A glutamate on a strand, surrounded by aromatic side chains, marks the binding site of the target, a GyrI-like domain-containing protein from Nocardioides.

Target sequence: MSPLVPEPEGDPVVVRVAPVPIAVVREQVALEALPDFFDRTYGVVAHALEGQEIGRVGPAVAVYRGEAGATVDVAVGYPVQRPVAPTHGVVAEQLPGGLVARTIHVGPYDRLAQTYHELQSWIAAQGLVAADVMWESYLTEPTPEADPARMLTEVTWLLMD

Starting design, a 63-residue minibinder with two helices: MAASWGSRGSRRRRIISPLIGILMMLSRRLYKKEEEDDGDDEEVERLLSLIDELINIIAELAR

Co-folded model of the target and the binder:
């Protein structure tokens, strides 16, 4: 067993991570506009990356900054080989480096709320404090053909250090 | 890349997962406020209203 390989399902971990370049659209989005924002935006980013011949290096991400309220500061896109040149609202950002709490949710999205609740409780039980940045990485493609029991969603929460 | 015929079902799932994340961020704010002294009922009511709004959005998408 290697300590460098995270378990796909199991206890959350605390790890120090490096920053990761991402290509995203970031907006301050009202709650009622979020479904349309998520529906459109991954495609906008993918198209920009194809046009600039930039490879993706990981799965789609949704990144949240600050506290959620009537609007949410949300970025949607992909980790990339090199920074995108700004185009059509797509910008270069980084997933933050530093100390994070991380877990992998196995199964359908309708059980994801339990995973979030357990992660939040676990962070507090460790005596740690979550910062105001967290992101989801969608490790499996959520297609109609996909087995819901095998879907993997990685949840990462930046910690106050 | 154009969306495939299968993307209708996967699109709902791609939208709902991030909304659940946001719902949990709002819930965290609510729990944090309720641990503080009870001086700010106005903010608690606002958070509950936002949570209700988001739950309704998720419920409509999940039908």
């Amino acid at each position: 067993m290697s300590p460098l390989v995270p378990e796909p399902e199991g206890d959350p971990v605390v790890v120090r991570v490096a920053p990761v370049p991402i290509a995203v659209v970031r907006e301050q989005v009202a709650l009622e506009a979020l479904p349309d924002f998520f529906d459109r935006t991954y495609g906008v980013v993918a198209h920009a990356l194809e046009g600039q011949e930039i490879g993706r290096v990981g799965p789609a991400v949704a990144v949240y900054r600050g506290e959620a309220g009537a609007t949410v500061d949300v970025a949607v896109g992909y980790p990339v080989q090199r920074p995108v040149a700004p185009t059509h609202g797509v910008v270069a950002e980084q997933l933050p480096g530093g100390l994070v709490a991380r877990t992998i949710h196995v199964g359908p999205y309708d059980r994801l709320a339990q995973t979030y609740h357990e992660l939040q409780s676990w962070i507090a039980a460790q005596g740690l404090v979550a910062a105001d940045v967290m992101w989801e990485s969608y490790l499996t493609e959520p297609t109609p053909e996909a087995d819901p029991a095998r879907m993997l969603t990685e949840v990462t929460w930046l910690l106050m250090d | 890349m154009a969306a495939s015929w299968g993307s209708r079902g996967s699109r709902r799932r791609r939208i709902i997962s991030p909304l659940i994340g946001i719902l949990m961020m709002l819930s965290r704010r609510l729990y944090k406020k309720e641990e503080e002294d009870d001086g700010d009922d106005e903010e608690v009511e606002r958070l509950l209203s936002l949570i209700d709004e988001l739950i309704n959005i998720i419920a409509e998408l999940a039908r």

All structures here are computed, and their effects on binding are predictions that no experiment has tested. Each round mutates the incumbent, the best design so far. Mutated positions always belong to the binder.

Problem 1. In the first helix, R29 forms a salt bridge with target E67 and a hydrogen bond to the target's A68 backbone. Would R to I at position 29 hurt binding?

Solution. Yes, it is predicted to hurt badly, and the starting design stays. The variant finds no reliable placement, probably because isoleucine can supply neither polar interaction.

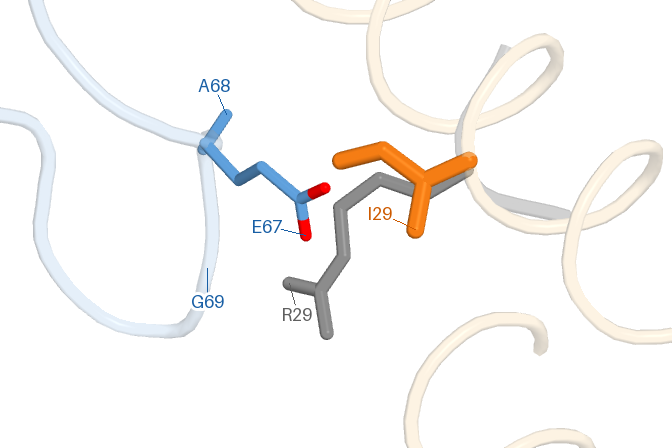
R to I at position 29, overlaid on the earlier pose near target E67, A68 and G69, with the old side chain gray, the new one orange and target residues blue. Throughout, dashed lines are the polar contacts of just the one model drawn; only those that persist from model to model count as bonds in the text.

Problem 2. In the second helix, L61 rests on target P35. What is the net effect of L to I at position 61?

Solution. Essentially none is predicted, so the incumbent stays. Isoleucine also reaches P35, suggesting that either hydrophobic shape serves.

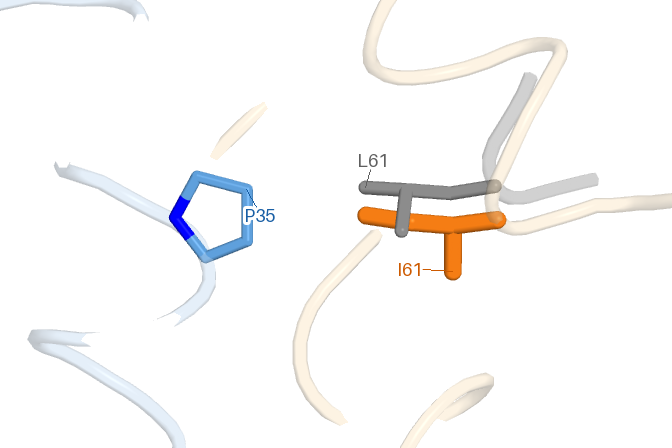
L to I at position 61, beside target P35.

Problem 3. In the first helix, S17 hydrogen-bonds to target E136, and P18 lies against target F38 and Y138. How do S to F at position 17 and P to N at position 18 affect binding strength?

Solution. Predicted strength increases, and both mutations are kept. F17 meets target H105, P108, Y109, L112 and T153, while N18 hydrogen-bonds to target E136 and Y138. The ring plausibly fills a hydrophobic pocket as asparagine takes over the polar role, though their contributions cannot be separated.

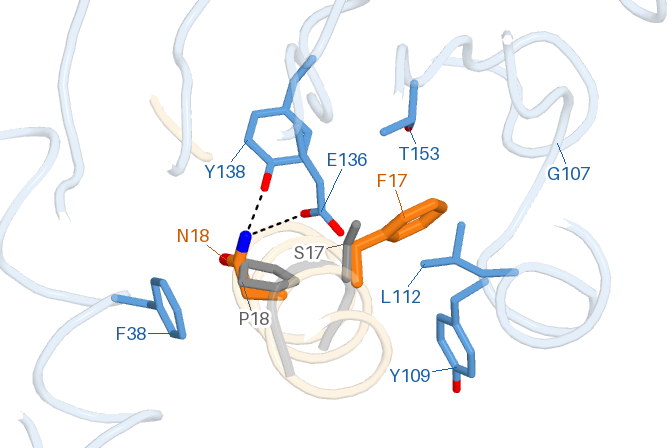
S to F at position 17 and P to N at position 18, among target F38, Y109, L112, E136 and Y138.

Problem 4. F17 sits by target Y109 and L112, and M24, farther along the helix, touches target A113, Y116 and H117. How does predicted affinity change with F to E at position 17 and M to I at position 24?

Solution. It falls steeply, and both are discarded. No dependable complex emerges. Burying a charge in the ring's pocket is a likely cause, although isoleucine may contribute.

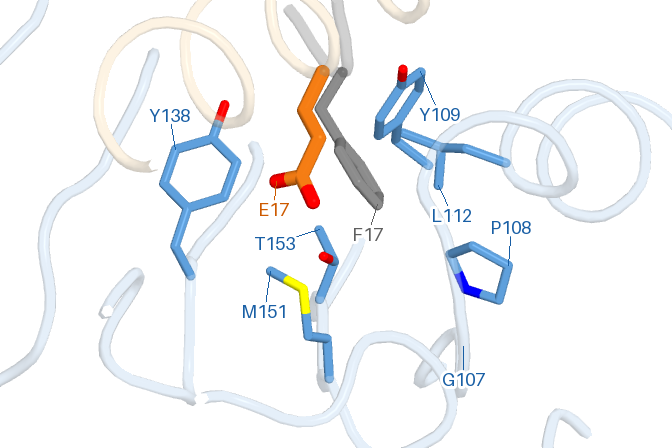
F to E at position 17, near target P108, Y109, L112 and M151.

Problem 5. I16 contacts target Y109, while L50 in the second helix contacts target L31, G69 and A70. How does a variant with I to L at position 16 and L to P at position 50 fare?

Solution. It fares far worse in the prediction and is dropped. L16 still touches Y109, but P50 retains only G69. Proline probably disturbs the second helix as well.

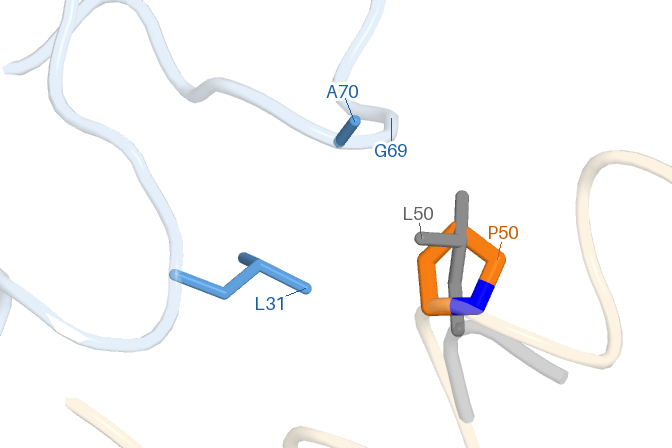
L to P at position 50, beside target L31, G69 and A70.

Problem 6. R14 lies along target Y42, Y138 and P142, and the N18 side chain bonds to target E136 and Y138. Does the binder gain or lose affinity with R to W at position 14 and N to I at position 18?

Solution. It loses predicted affinity, so the incumbent stands. W14 keeps the arginine's neighbors and adds target A60. I18 touches target F38 and Y138 without hydrogen bonds, which may explain the loss.

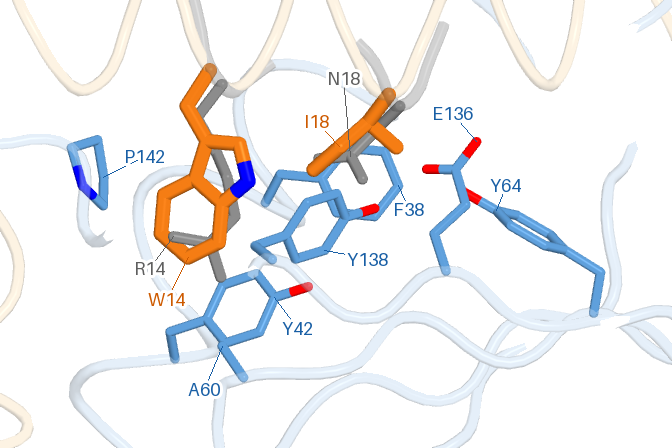
R to W at position 14 and N to I at position 18, among target F38, Y42, E136 and Y138.

Problem 7. L19 touches target L34 and F38; M25, target Y64, A68 and M134; L26, target A68 and G69; and I57, target P35. Would it hurt to combine L to M at position 19, M to K at position 25, L to Y at position 26 and I to M at position 57?

Solution. Yes, severe harm is predicted, and none is kept. The binder has no convincing bound position. Lysine in a largely nonpolar spot is one suspect, but any of the mutations could share the blame.

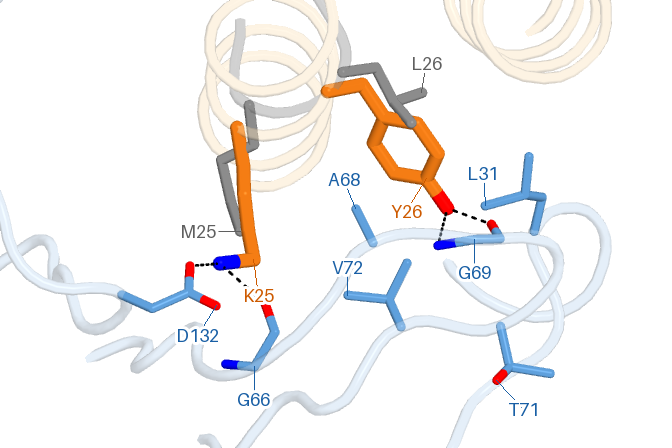
M to K at position 25 and L to Y at position 26, near target A68, G69 and V72.

Problem 8. I20 meets target Y109, L112 and A113, and M24, a turn later, meets target A113, Y116 and H117. What is the net effect of I to Y at position 20 and M to Y at position 24?

Solution. A net loss in binding is predicted, and the incumbent remains. Both tyrosines leave A113, with Y20 reaching target D110 and Y24 reaching target Q120 and W157. The contacts do not clearly explain the loss.

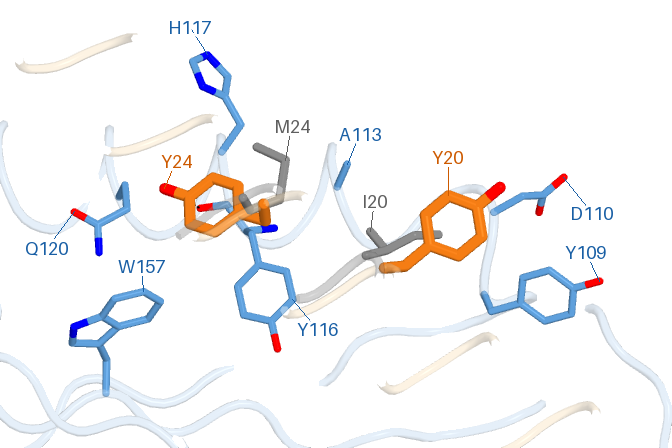
I to Y at position 20 and M to Y at position 24, near target Y109, D110, Y116 and W157.

Problem 9. In the first helix, I15 contacts target P35, F38 and D39, and R28 contacts target Q120 and W157. What is the impact of I to R at position 15 and R to P at position 28?

Solution. Predicted binding strength decreases sharply, and both are rejected. The modelled arrangement is too uncertain to read, but proline within the main binding helix is a plausible cause.

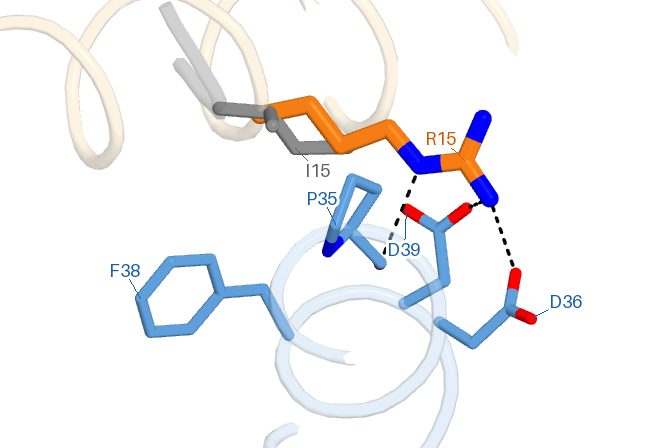
I to R at position 15, near target P35, D36, F38 and D39.

Problem 10. L54, in the second helix, has no consistent contact with the target. How does predicted affinity respond to L to Q at position 54?

Solution. It falls a long way, so leucine stays. Q54 only grazes target L31 and L34, which explains little. Leucine may instead support the hydrophobic packing between the binder's helices.

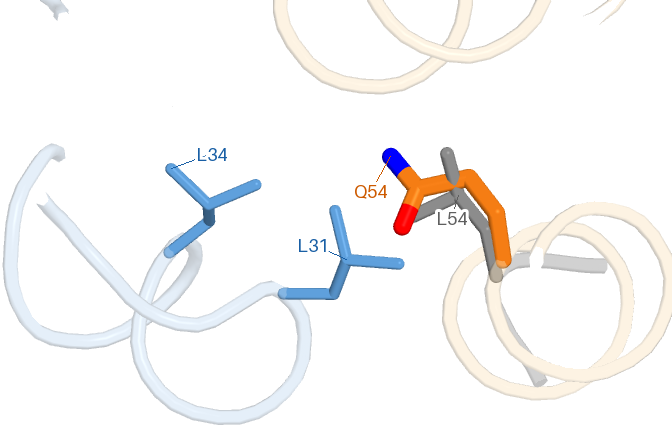
L to Q at position 54, near target L31 and L34.

Problem 11. M24 lies against target A113, Y116 and H117, and M25 against target Y64, A68 and M134. How does the binder fare with M to F at position 24 and M to L at position 25?

Solution. It is predicted to fare better and becomes the incumbent. F24 contacts target Y116, H117, Q120 and W157, L25 keeps Y64 and M134, and binder R28 gains a hydrogen bond to Q120. Less flexible hydrophobic side chains may suit this aromatic surface, but neither mutation can be credited alone.

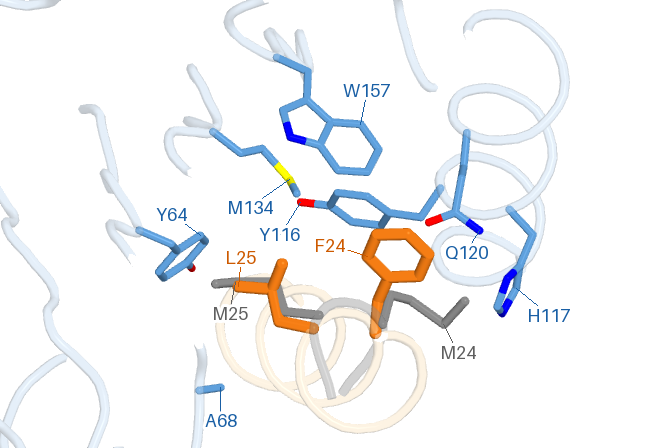
M to F at position 24 and M to L at position 25, among target Y64, Y116, M134 and W157.

Problem 12. In this incumbent, R29 still engages target E67 and the A68 backbone. Does R to I at position 29 gain or lose affinity here?

Solution. It loses a great deal of predicted affinity, and arginine stays. Again no trustworthy complex forms, strengthening the inference that these polar contacts anchor the helix.

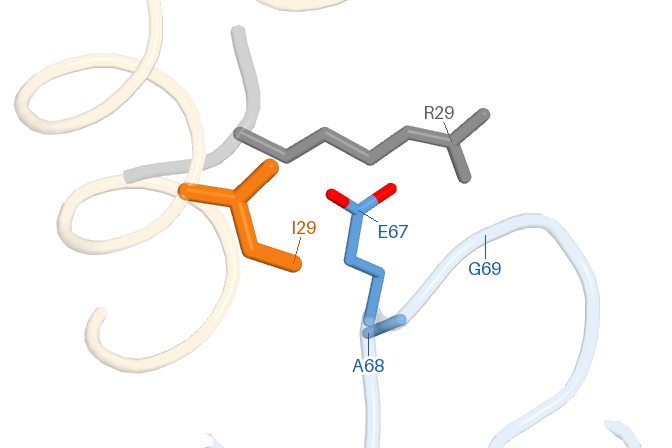
R to I at position 29, beside target E67, A68 and G69.

Problem 13. N18 hydrogen-bonds to target Y64, E136 and Y138, while R28 bonds to target Q120 and leans on target W157. Would N to L at position 18 and R to V at position 28 hurt binding?

Solution. Yes, they are predicted to hurt, and neither is kept. L18 retains the backbone bond to Y64 but makes none through its side chain, and V28 scarcely reaches Q120. Lost polar contacts at either position could be responsible.

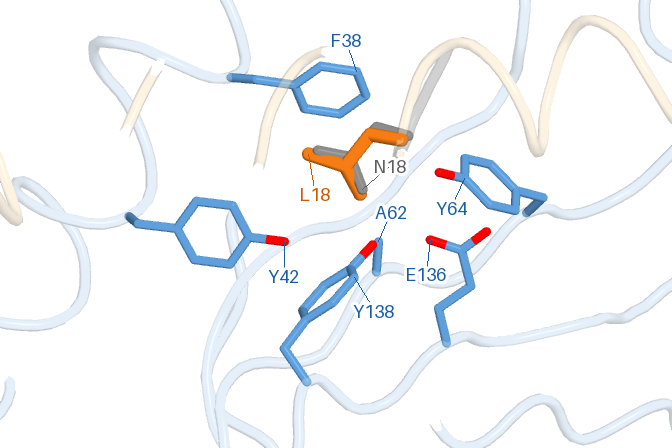
N to L at position 18, among target F38, Y64, E136 and Y138.

Problem 14. L19 and I22 both press against target L34 and F38, and I22 also meets target Y64 and V72. What is the net effect of L to T at position 19 and I to V at position 22?

Solution. A large net loss in binding is predicted, leaving the incumbent in place. The variant cannot be placed with confidence. Smaller side chains, one of them polar, probably leave this hydrophobic patch underfilled.

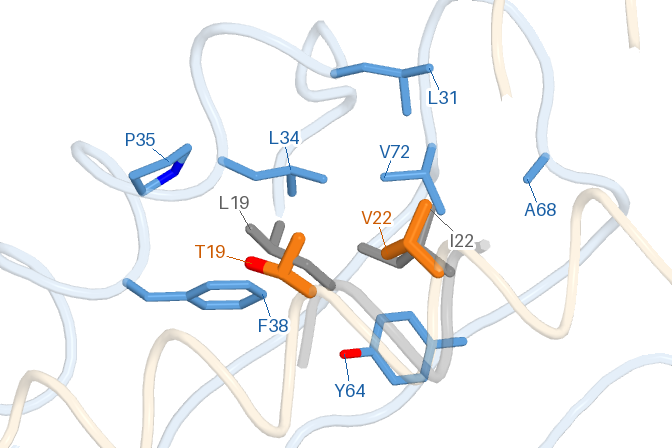
L to T at position 19 and I to V at position 22, near target L34, F38, Y64 and V72.

Problem 15. N18 bonds to target Y64, E136 and Y138, and R28 engages target Q120 and W157. How do N to F at position 18 and R to L at position 28 affect binding strength?

Solution. Predicted strength decreases, and both are dropped. F18 touches target F38, Y42, A62 and Y138, and L28 still reaches Q120 and W157. Nonpolar contact apparently fails to replace the side-chain hydrogen bonds.

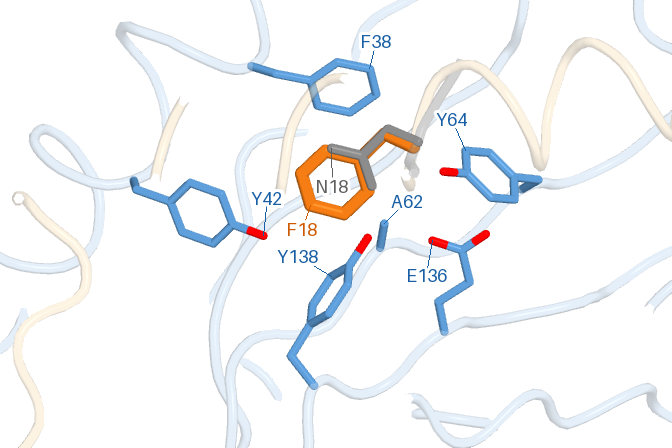
N to F at position 18, among target F38, Y42, A62 and Y138.

Problem 16. G21, midway along the first helix, only brushes target Y116 and E136. How does predicted affinity change with G to A at position 21?

Solution. It rises, and alanine joins the incumbent. A21 nestles against target Y64 and Y116, although binder N18 loses its bond to E136. The methyl group likely fills a small gap and steadies the helix.

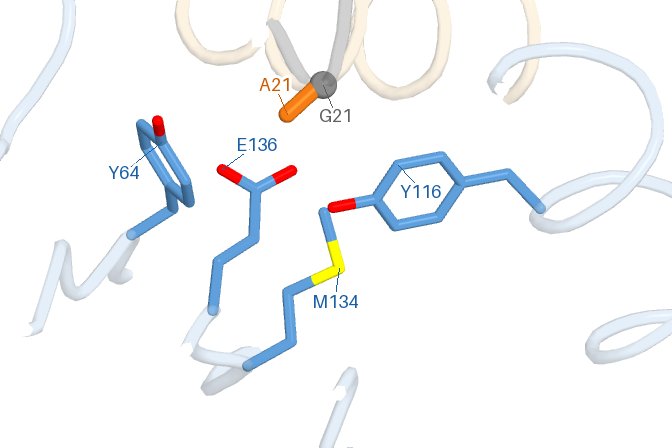
G to A at position 21, among target Y64, Y116, M134 and E136.

Problem 17. R13 touches target Y109, and I15 touches target P35, F38 and D39. Y31 has no lasting target contact, and E53 sits near the like charge of target E32. How does the binder fare with R to L at position 13, I to T at position 15, Y to Q at position 31 and E to Q at position 53?

Solution. It is predicted to fare better, and all four are kept. L13 adds target P142, T143 and P144, T15 keeps P35 and F38, Q31 skims target Q120, and Q53 hydrogen-bonds to E32. Binder R14 also gains a salt bridge with target E141. Better loop packing and relief of charge repulsion are plausible reasons, though neither is isolated.

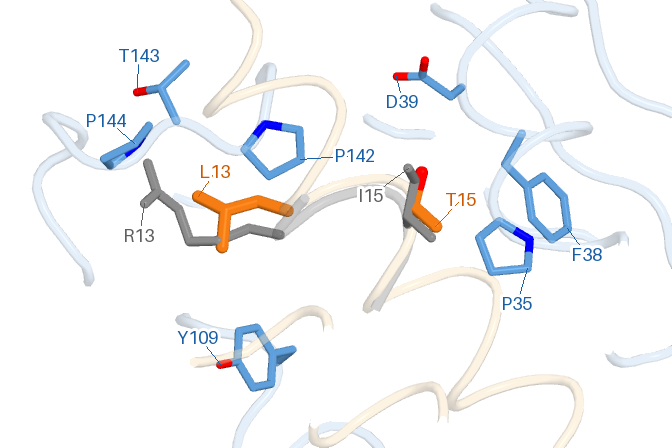
R to L at position 13 and I to T at position 15, near target P35, F38, Y109, P142 and P144.

Problem 18. R14 pairs with target E141 and touches target Y42 and Y138, while F24 meets target Y116, H117, Q120 and W157. Is affinity gained or lost with R to Y at position 14 and F to L at position 24?

Solution. Neither; predicted affinity is about the same, so the incumbent stays. Y14 trades the salt bridge for packing against target E141 and P142, and L24 touches only target A113 and Y116. Gains and losses may cancel.

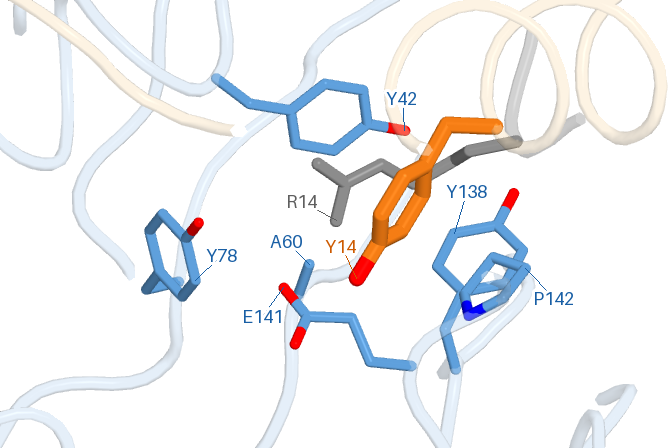
R to Y at position 14, near target Y42, Y138, E141 and P142.

The best design carries the mutations of rounds 3, 11, 16 and 17. Its modelled interface is confident, and it is predicted to bind far better than the start.

Best sequence: MAASWGSRGSRRLRTIFNLIAILFLLSRRLQKKEEEDDGDDEEVERLLSLIDQLINIIAELAR

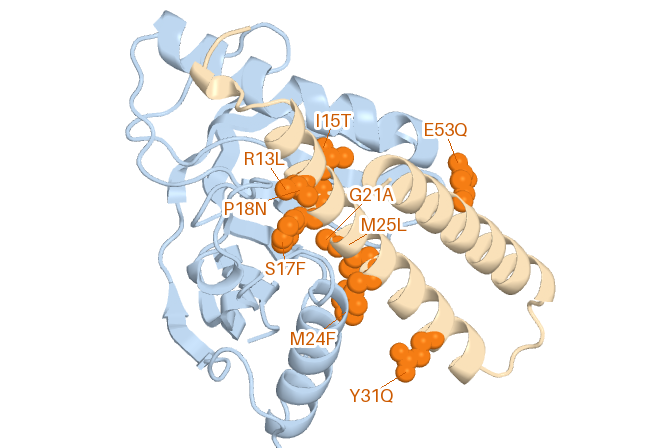
The whole final complex, with the target pale blue, the binder pale orange and side chains that differ from the start as orange spheres.

The predictions favor a first helix with a closely fitting hydrophobic face. Binder F17 sits by target Y109 and L112, binder L19 and I22 cover target L34 and F38, and a small alanine at position 21 meets target Y64 and Y116. Positions 13, 20, 24 and 25 extend this face with nonpolar side chains, though position 24 may not need a ring.

They also favor polar side chains where the target offers partners: asparagine at position 18 among the target's tyrosines, arginine at 28 by target Q120 and, most clearly, arginine at 29 by target E67. In the second helix, the favored design keeps leucines at 50 and 54 and offers a neutral glutamine to target E32.

The predictions argue against removing binder R29 or putting glutamine at position 54. With less certainty, because these mutations came in groups, they also discourage new prolines in the helices, charges at positions 17 and 25, smaller side chains at 19 and 22, and hydrophobic replacements at 18 and 28.